User: The target is N-(5'-phosphoribosyl)anthranilate isomerase from Alphaproteobacteria.

Target sequence: MSGQIWTMFAATSPFSPEIWLRDVFDSKAVTHGQVIRRKTRDIERYVGMQRFLDEVRQRGFQAVQNREQVIVFCNSAPIRRLV

Starting minibinder sequence: QSFLEAYDGSRDDLPDHIEEGAIKAFRSVGAKISDETIRRLMSIAYYNDDVDYRKMSRRIYNVIKKVLRKAKLSPLQRTMLEFIVKKKEEAKAQ

Structure prediction before any mutation:
């Protein structure tokens, strides 16, 4: 069931949502607990925001959106707003 | 809120690790094409840009196939280059 829905999304892009997600979250920046930035448009196009944020939550990371970008803090440290 | 705009320092549409990895892969097989051409190829595949694949030179096509055969590629990079090859072959068959 869910495989058919997933395949339908993949048919409109050059690669599967799973390959895109793995490429993001297996990158050195993520595995080293750094901060990454991805365009909202890319997230929506390739995987959808809900699935992306589920992955962020599952890993214990936090994300914020500013303009047309999503910033992911790839660690579990609290974020403190300074201003 | 204004300080978050300082993080928007990247002007590239393509994530850096994809671009850098592709350049490394092409150089590892001795490809004699510019970094800019490599960036364009990867961007075309990443965004599925509407380009005329019939105009891709045989030289570029053959280099991409050599990279696919011999270079170390991430799953995403491999899929992107395979997509380009497939599109070129489809355009040639028409």
């Amino acid at each position: 069931m869910s495989g058919q829905i997933w395949t339908m999304f993949a048919a409109t892009s050059p690669f599967s949502p799973e390959i895109w997600l793995r490429d993001v979250f297996d990158s050195k920046a993520v595995t080293h607990g750094q901060v990454i930035r991805r365009k909202t448009r890319d997230i929506e196009r390739y995987v959808g925001m809900q699935r992306f944020l589920d992955e962020v939550r599952q890993r214990g990371f936090q994300a914020v959106q500013n303009r047309e970008q999503v910033i992911v803090f790839c660690n579990s440290a609290p974020i403190r707003r300074l201003v | 809120q204004s300080f978050l705009e300082a993080y928007d320092g990247s002007r590239d549409d393509l994530p850096d690790h994809i671009e850098e990895g592709a350049i490394k892969a092409f150089r590892s097989v001795g490809a004699k094409i510019s970094d800019e051409t490599i960036r364009r190829l990867m961007s075309i595949a990443y965004y599925n840009d509407d380009v005329d694949y019939r105009k891709m030179s045989r030289r570029i096509y053959n280099v991409i196939k050599k990279v696919l055969r011999k270079a170390k590629l991430s799953p995403l990079q491999r899929t992107m280059l395979e997509f380009i090859v497939k599109k070129k072959e489809e355009a040639k068959a028409q």

Model: All structures and changes in binding described here are computed predictions, not measurements.

User: With E5→D, is the binder predicted to become less sticky toward the target?

Model: No, it is predicted to be about equally sticky. Binder position 5 lies in a loop, and neither glutamate nor the shorter aspartate keeps any lasting contact with the target. The starting sequence remains the working design.

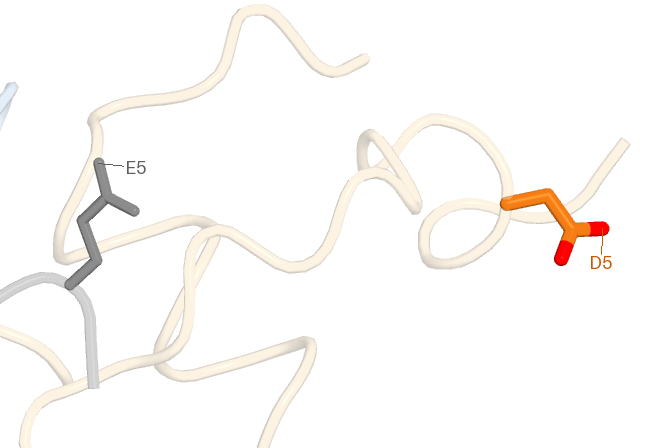
E5→D is shown with the old binder laid onto the new pose, the old side chain gray and the new one orange; target residues, blue in close-ups, are too distant to appear. Each close-up shows one of several predicted models, with close polar atoms joined by dashes; the description keeps to bonds found in a majority of the models.

User: Is D12→L + L76→A likely to hurt the interaction?

Model: Yes, it likely hurts a great deal, and the candidate is set aside. Binder L76, in helix 4, rests against target F15, I19 and D23, while the binder's loop residue D12 only grazes target K39. The candidate has no reliable modelled placement. Alanine probably leaves a gap in the hydrophobic packing, though either mutation could contribute.

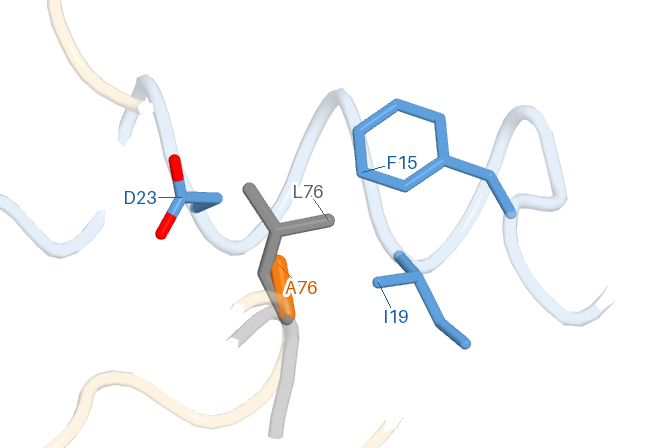
L76→A is shown with target F15, I19 and D23.

User: Will Y46→F let the binder engage the modelled target more strongly?

Model: No, it is predicted to engage far less strongly. Binder Y46, in helix 2, nestles against target F15, W20 and Y46. It hydrogen-bonds to target W20 and D42 and has a backbone hydrogen bond with target Y46. With phenylalanine, no convincing complex emerges. Since only the hydroxyl is removed, its hydrogen bonds appear central, and the tyrosine stays.

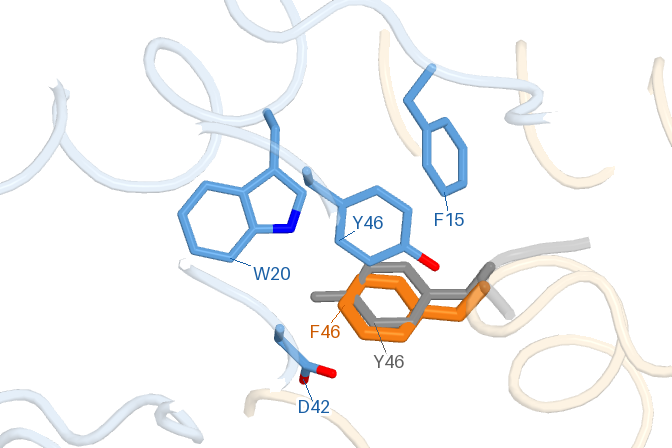
Binder Y46→F is shown with target F15, W20, D42 and Y46.

User: What happens to predicted affinity when P75→E is introduced?

Model: Predicted affinity rises. The proline in binder helix 4 only brushes target I19, whereas glutamate lies against it and forms a salt bridge with target R22. The longer side chain seems to suit both neighbors, offering its methylene groups to the isoleucine and its negative charge to the arginine. This candidate becomes the working design.

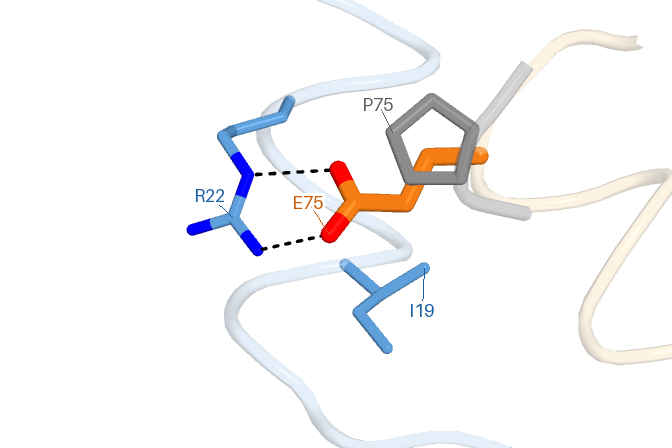
P75→E is shown with target I19 and R22.

User: Is any binding penalty expected from R11→Y + A31→L + L76→M?

Model: Yes, a penalty is predicted, so none is kept. Binder M76 retains leucine's contacts with target F15, I19 and D23 and adds W20. Binder R11 sits near the like-charged target R45, while its tyrosine replacement has no lasting contact, nor does either residue at binder position 31. Flexible methionine may fit less snugly than leucine, but the contacts alone do not explain the loss.

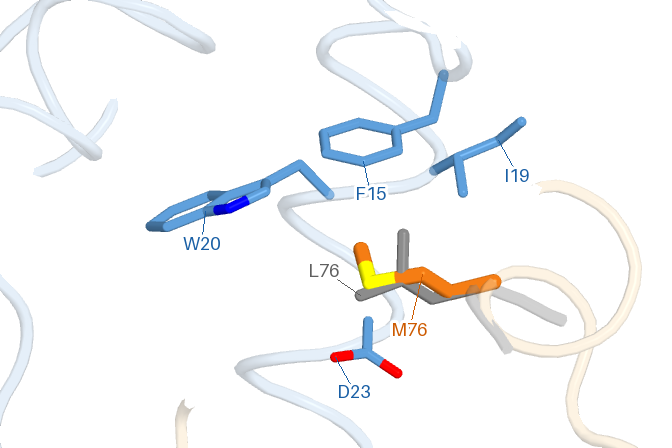
L76→M is shown with target F15, I19, W20 and D23.

User: Should A45→Y + Y47→I + E75→M be considered a predicted gain-of-binding candidate?

Model: No, it is predicted to lose binding heavily and is dropped. In helix 2 of the working design, A45 skims target P14, and Y47 lightly touches target K39, R41, D42, R45 and Y46. The candidate cannot be placed with confidence. Methionine cannot keep binder E75's salt bridge to target R22, and a tyrosine at binder position 45 may crowd the interface, but these effects cannot be separated.

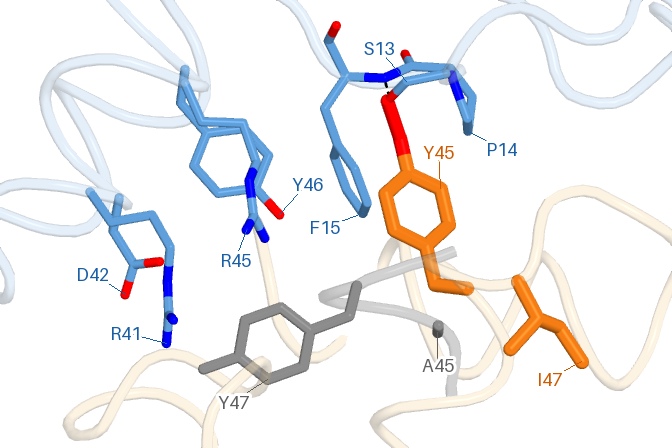
A45→Y + Y47→I is shown with target S13, P14, F15, R41, D42, R45 and Y46.

User: With D13→E + I18→V + E75→S, does the modelled binder become less sticky?

Model: Yes, it is predicted to be less sticky. Binder D13 has a salt bridge with target K39, but glutamate there merely grazes target R37 and K39. Serine at binder position 75 gives up the bridge to target R22 and hardly reaches I19. Binder position 18 brushes target D23 either way. Losing the salt bridges is the likely cause, and the working design stands.

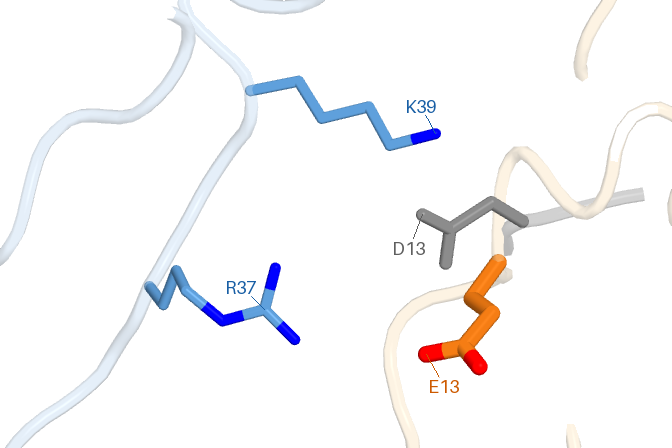
D13→E is shown with target R37 and K39.

User: Is Y46→S likely to harm the interaction with the target?

Model: Yes, the predicted harm is large. Binder Y46 presses its ring against target F15, D42 and Y46 while hydrogen-bonding to W20 and D42, and the serine candidate finds no dependable binding position. Serine has a hydroxyl but is probably too short to deliver it to the same partners. Together with Y46→F, this suggests that both ring and hydroxyl matter, so tyrosine is retained.

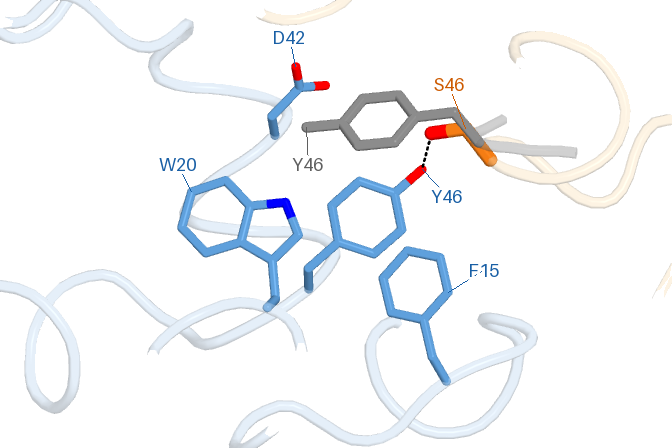
Binder Y46→S is shown with target F15, W20, D42 and Y46.

User: Is R11→Y + P15→W + F83→V expected to make the binder engage more strongly?

Model: No, much less strongly in the prediction, and nothing is carried forward. Binder P15, in a loop, leans on target R38, and binder F83, in helix 4, meets target P14. The candidate's placement is too uncertain to assign new contacts. An oversized tryptophan or an undersized valine could outweigh any relief from removing binder R11's charge near target R45.

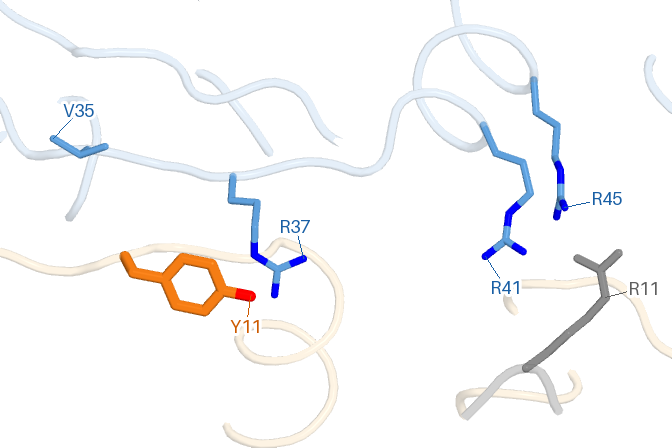
R11→Y is shown with target V35, R37, R41 and R45, with the candidate laid onto the earlier design's pose.

User: How does computed affinity respond to R11→Y + H17→D + N48→D?

Model: Computed affinity falls, so the working design is unchanged. Binder H17, in helix 1, hydrogen-bonds to target D23 and R38. Aspartate there only skims target S27 and K28, perhaps because target D23 repels it. At binder position 48, a hydrogen bond to the backbone of target T12 gives way to simple packing, possibly because aspartate lacks asparagine's donor group. Binder Y11 has no lasting contact. Either polar loss could matter.

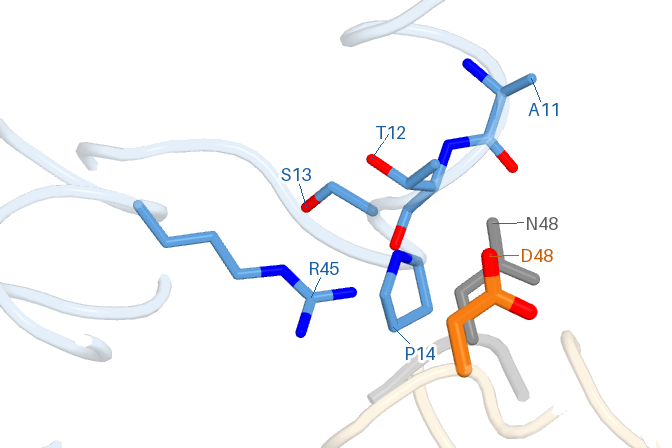
N48→D is shown with target A11, T12, S13, P14 and R45.

User: Any predicted binding penalty from H17→R + T79→F + F83→V?

Model: Yes, a large one is predicted, and the candidate is discarded. It alters binder H17's hydrogen bonding to target D23 and R38, binder T79's packing against target F15, and binder F83's packing against target P14. No trustworthy complex results. Phenylalanine may be too bulky for binder position 79, though the other mutations could share the blame.

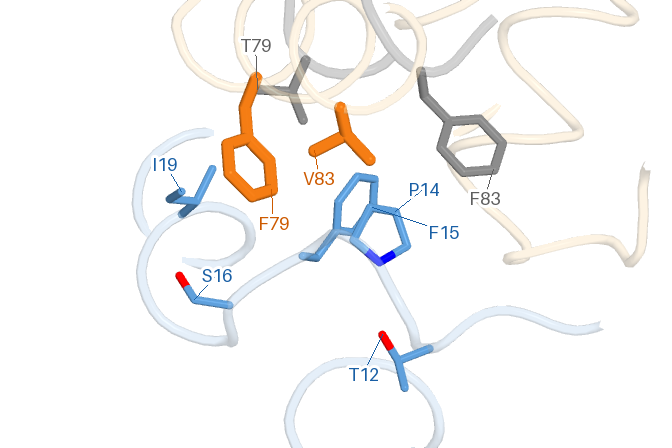
T79→F + F83→V is shown with target T12, P14, F15, S16 and I19.

User: Does D13→S + F83→V count as a gain in modelled binding?

Model: No, modelled binding weakens, and neither mutation is kept. Serine at binder position 13 loses both the packing and the salt bridge with target K39, although binder D12 now settles against that lysine. Binder V83 still meets target P14, but offers less surface than phenylalanine. The missing charge pair, the smaller side chain or both may be responsible.

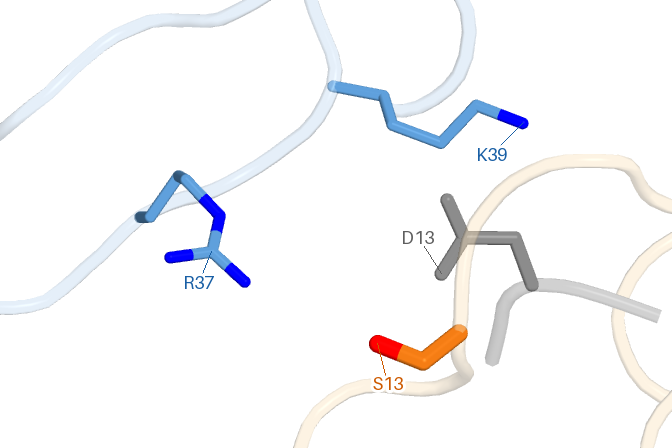
D13→S is shown with target R37 and K39.

User: With F3→L + R11→Y + L14→I, is the binder expected to be less sticky?

Model: No, it is expected to be about as sticky, so the working design stays. Binder loop positions 3 and 14 have no persistent contact with the target before or after. R11→Y removes a positive charge near target R45 without creating a new contact. That repulsion therefore seems minor, and R11→Y is unlikely to be the main cause of the earlier losses that include it.

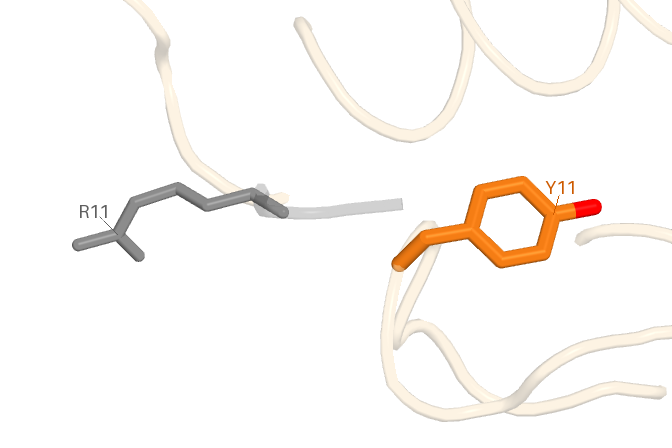
R11→Y is shown with the old binder laid onto the new pose and no target residue near enough to draw.

User: Is T79→A + F83→W likely to hurt the interaction?

Model: No, it is predicted to help. Binder F83 contacts only target P14, while tryptophan spreads along target A11, T12, S13 and P14. Binder position 79 goes from packing against target F15 to lightly touching P14, F15 and I19. The broader ring plausibly covers this target loop better, and alanine, one helical turn away, may make room for it. Neither is tested alone, and both join the working design.

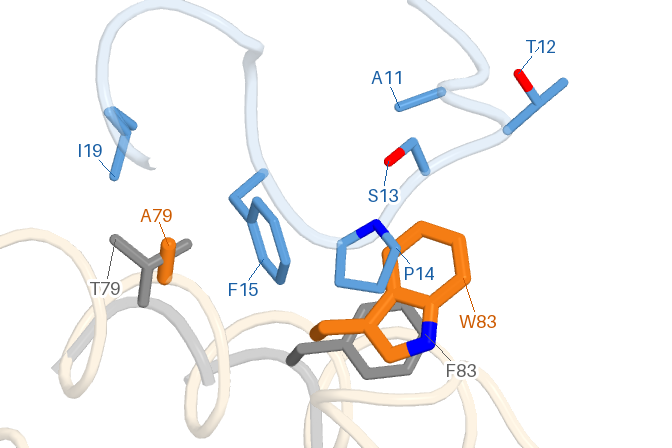
T79→A + F83→W is shown with target A11, T12, S13, P14, F15 and I19.

User: Will L76→Y strengthen engagement in the prediction?

Model: No, predicted engagement is far weaker, and leucine stays. Binder L76 fits against target F15, I19 and D23, whereas the tyrosine candidate has no well-defined bound arrangement. Its long, rigid ring is probably too large for the space. Candidates carrying alanine or methionine here also fare worse, which suggests a preference for leucine's shape, although those include other mutations.

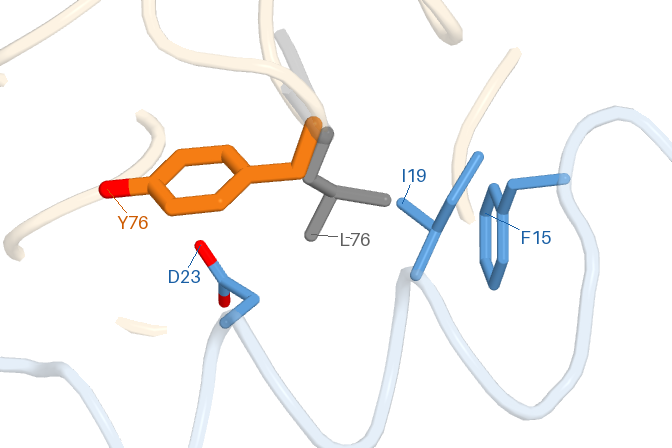
L76→Y is shown with target F15, I19 and D23, with the candidate laid onto the earlier design's pose.

User: What happens to modelled affinity with V63→A + Q77→I + K88→Y?

Model: Modelled affinity rises, and all three mutations enter the working design. Position 63 is in binder helix 3, and positions 77 and 88 are in helix 4. None holds a contact with the target before or after, so the contacts do not explain the gain. An effect on how the binder's own helices pack is possible but unproven.

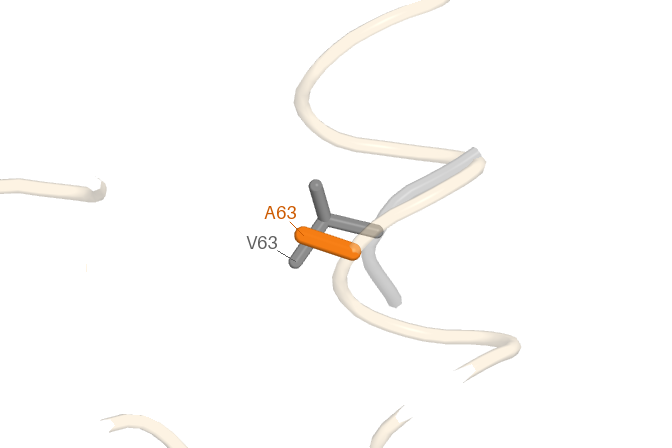
V63→A is shown with no target residue close enough to draw.

User: Is there a computed binding penalty from L4→S + W83→Q?

Model: Yes, the computed penalty is severe, so the candidate is not adopted. In the working design, W83 covers target T12, S13 and P14. Glutamine keeps only the contact with target P14, and the binder shifts on the target. Binder loop position 4 makes no sustained contact in either form. Loss of the aromatic surface is the likelier cause, though it is not isolated.

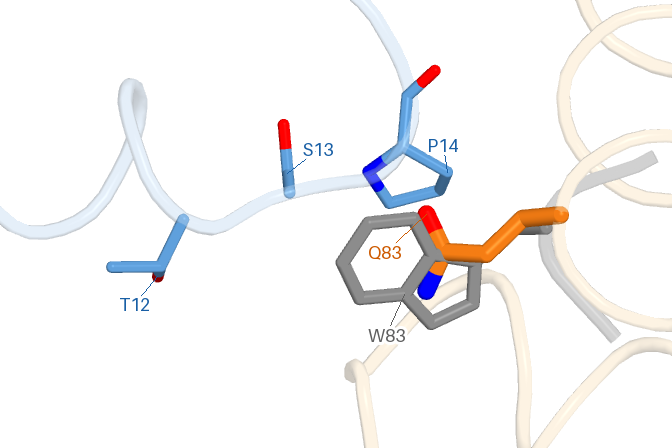
W83→Q is shown with target T12, S13 and P14.

User: Should A79→Y be expected to gain binding?

Model: No, a large loss of binding is predicted, and alanine remains. Binder A79 sits just within reach of target P14, F15 and I19, and with tyrosine the complex cannot be modelled reliably. There is probably too little room for a ring. That fits the acceptance of threonine and alanine here, as well as the poor showing of the candidate containing T79→F.

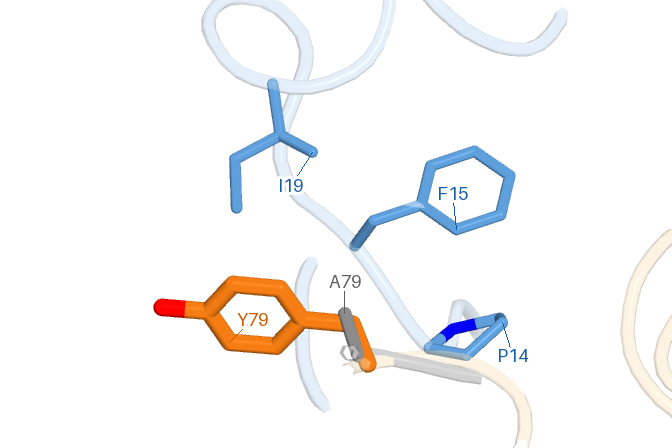
A79→Y is shown with target P14, F15 and I19.

User: With H17→D + Y46→T + N48→W, is the binder predicted to become less sticky?

Model: Yes, far less sticky by prediction, and the working design is kept. There, binder H17 hydrogen-bonds to target D23, binder Y46 supplies ring packing and hydrogen bonds to target W20 and D42, and binder N48 rests on target P14. The candidate yields no credible placement. The single mutations at binder position 46 suggest that losing tyrosine could suffice, though the other two may add to the damage.

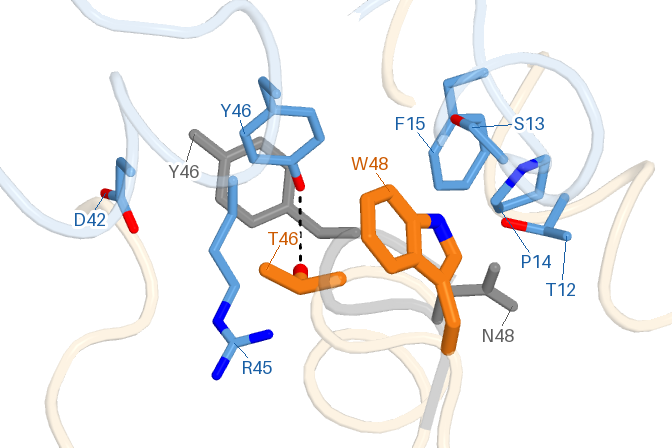
Binder Y46→T + N48→W is shown with target T12, S13, P14, F15, D42, R45 and Y46.

User: Which design is best overall?

Model: It is the working design carrying V63→A + P75→E + Q77→I + T79→A + F83→W + K88→Y. It is predicted to bind far better than the start, and its interface is modelled with confidence.

Final sequence: QSFLEAYDGSRDDLPDHIEEGAIKAFRSVGAKISDETIRRLMSIAYYNDDVDYRKMSRRIYNAIKKVLRKAKLSELIRAMLEWIVKKYEEAKAQ

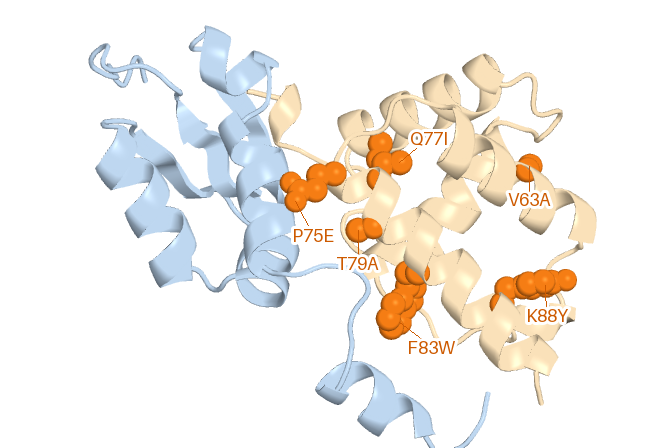
The whole final complex is shown with the target pale blue, the binder pale orange and the side chains that differ from the start as orange spheres.

User: What does this target want from a binder?

Model: The predictions favor close packing around target P14, F15 and I19, supported by specific polar contacts. The clearest preference is tyrosine at binder position 46, which combines ring packing with hydrogen bonds to target W20 and D42. Along binder helix 4, they favor glutamate at 75 to pair with target R22, leucine at 76 against target F15 and I19, a small residue at 79, and tryptophan at 83 across target T12 to P14. Binder M80 also contacts target F15, but no alternative is tested.

Evidence elsewhere comes from combined mutations and is less certain. It favors keeping binder H17 as a hydrogen-bond partner for target D23, binder N48 beside the target's T12 to P14 loop, and aspartates at binder positions 12 and 13 facing the target's basic residues. Binder D13 pairs with target K39 in earlier designs, while binder D12 pairs with target R41 in the final one.

The predictions argue against removing either the ring or the hydroxyl of binder Y46, placing aromatic rings at 76 or 79, shrinking the side chain at 83, or giving up the negative charge at 75.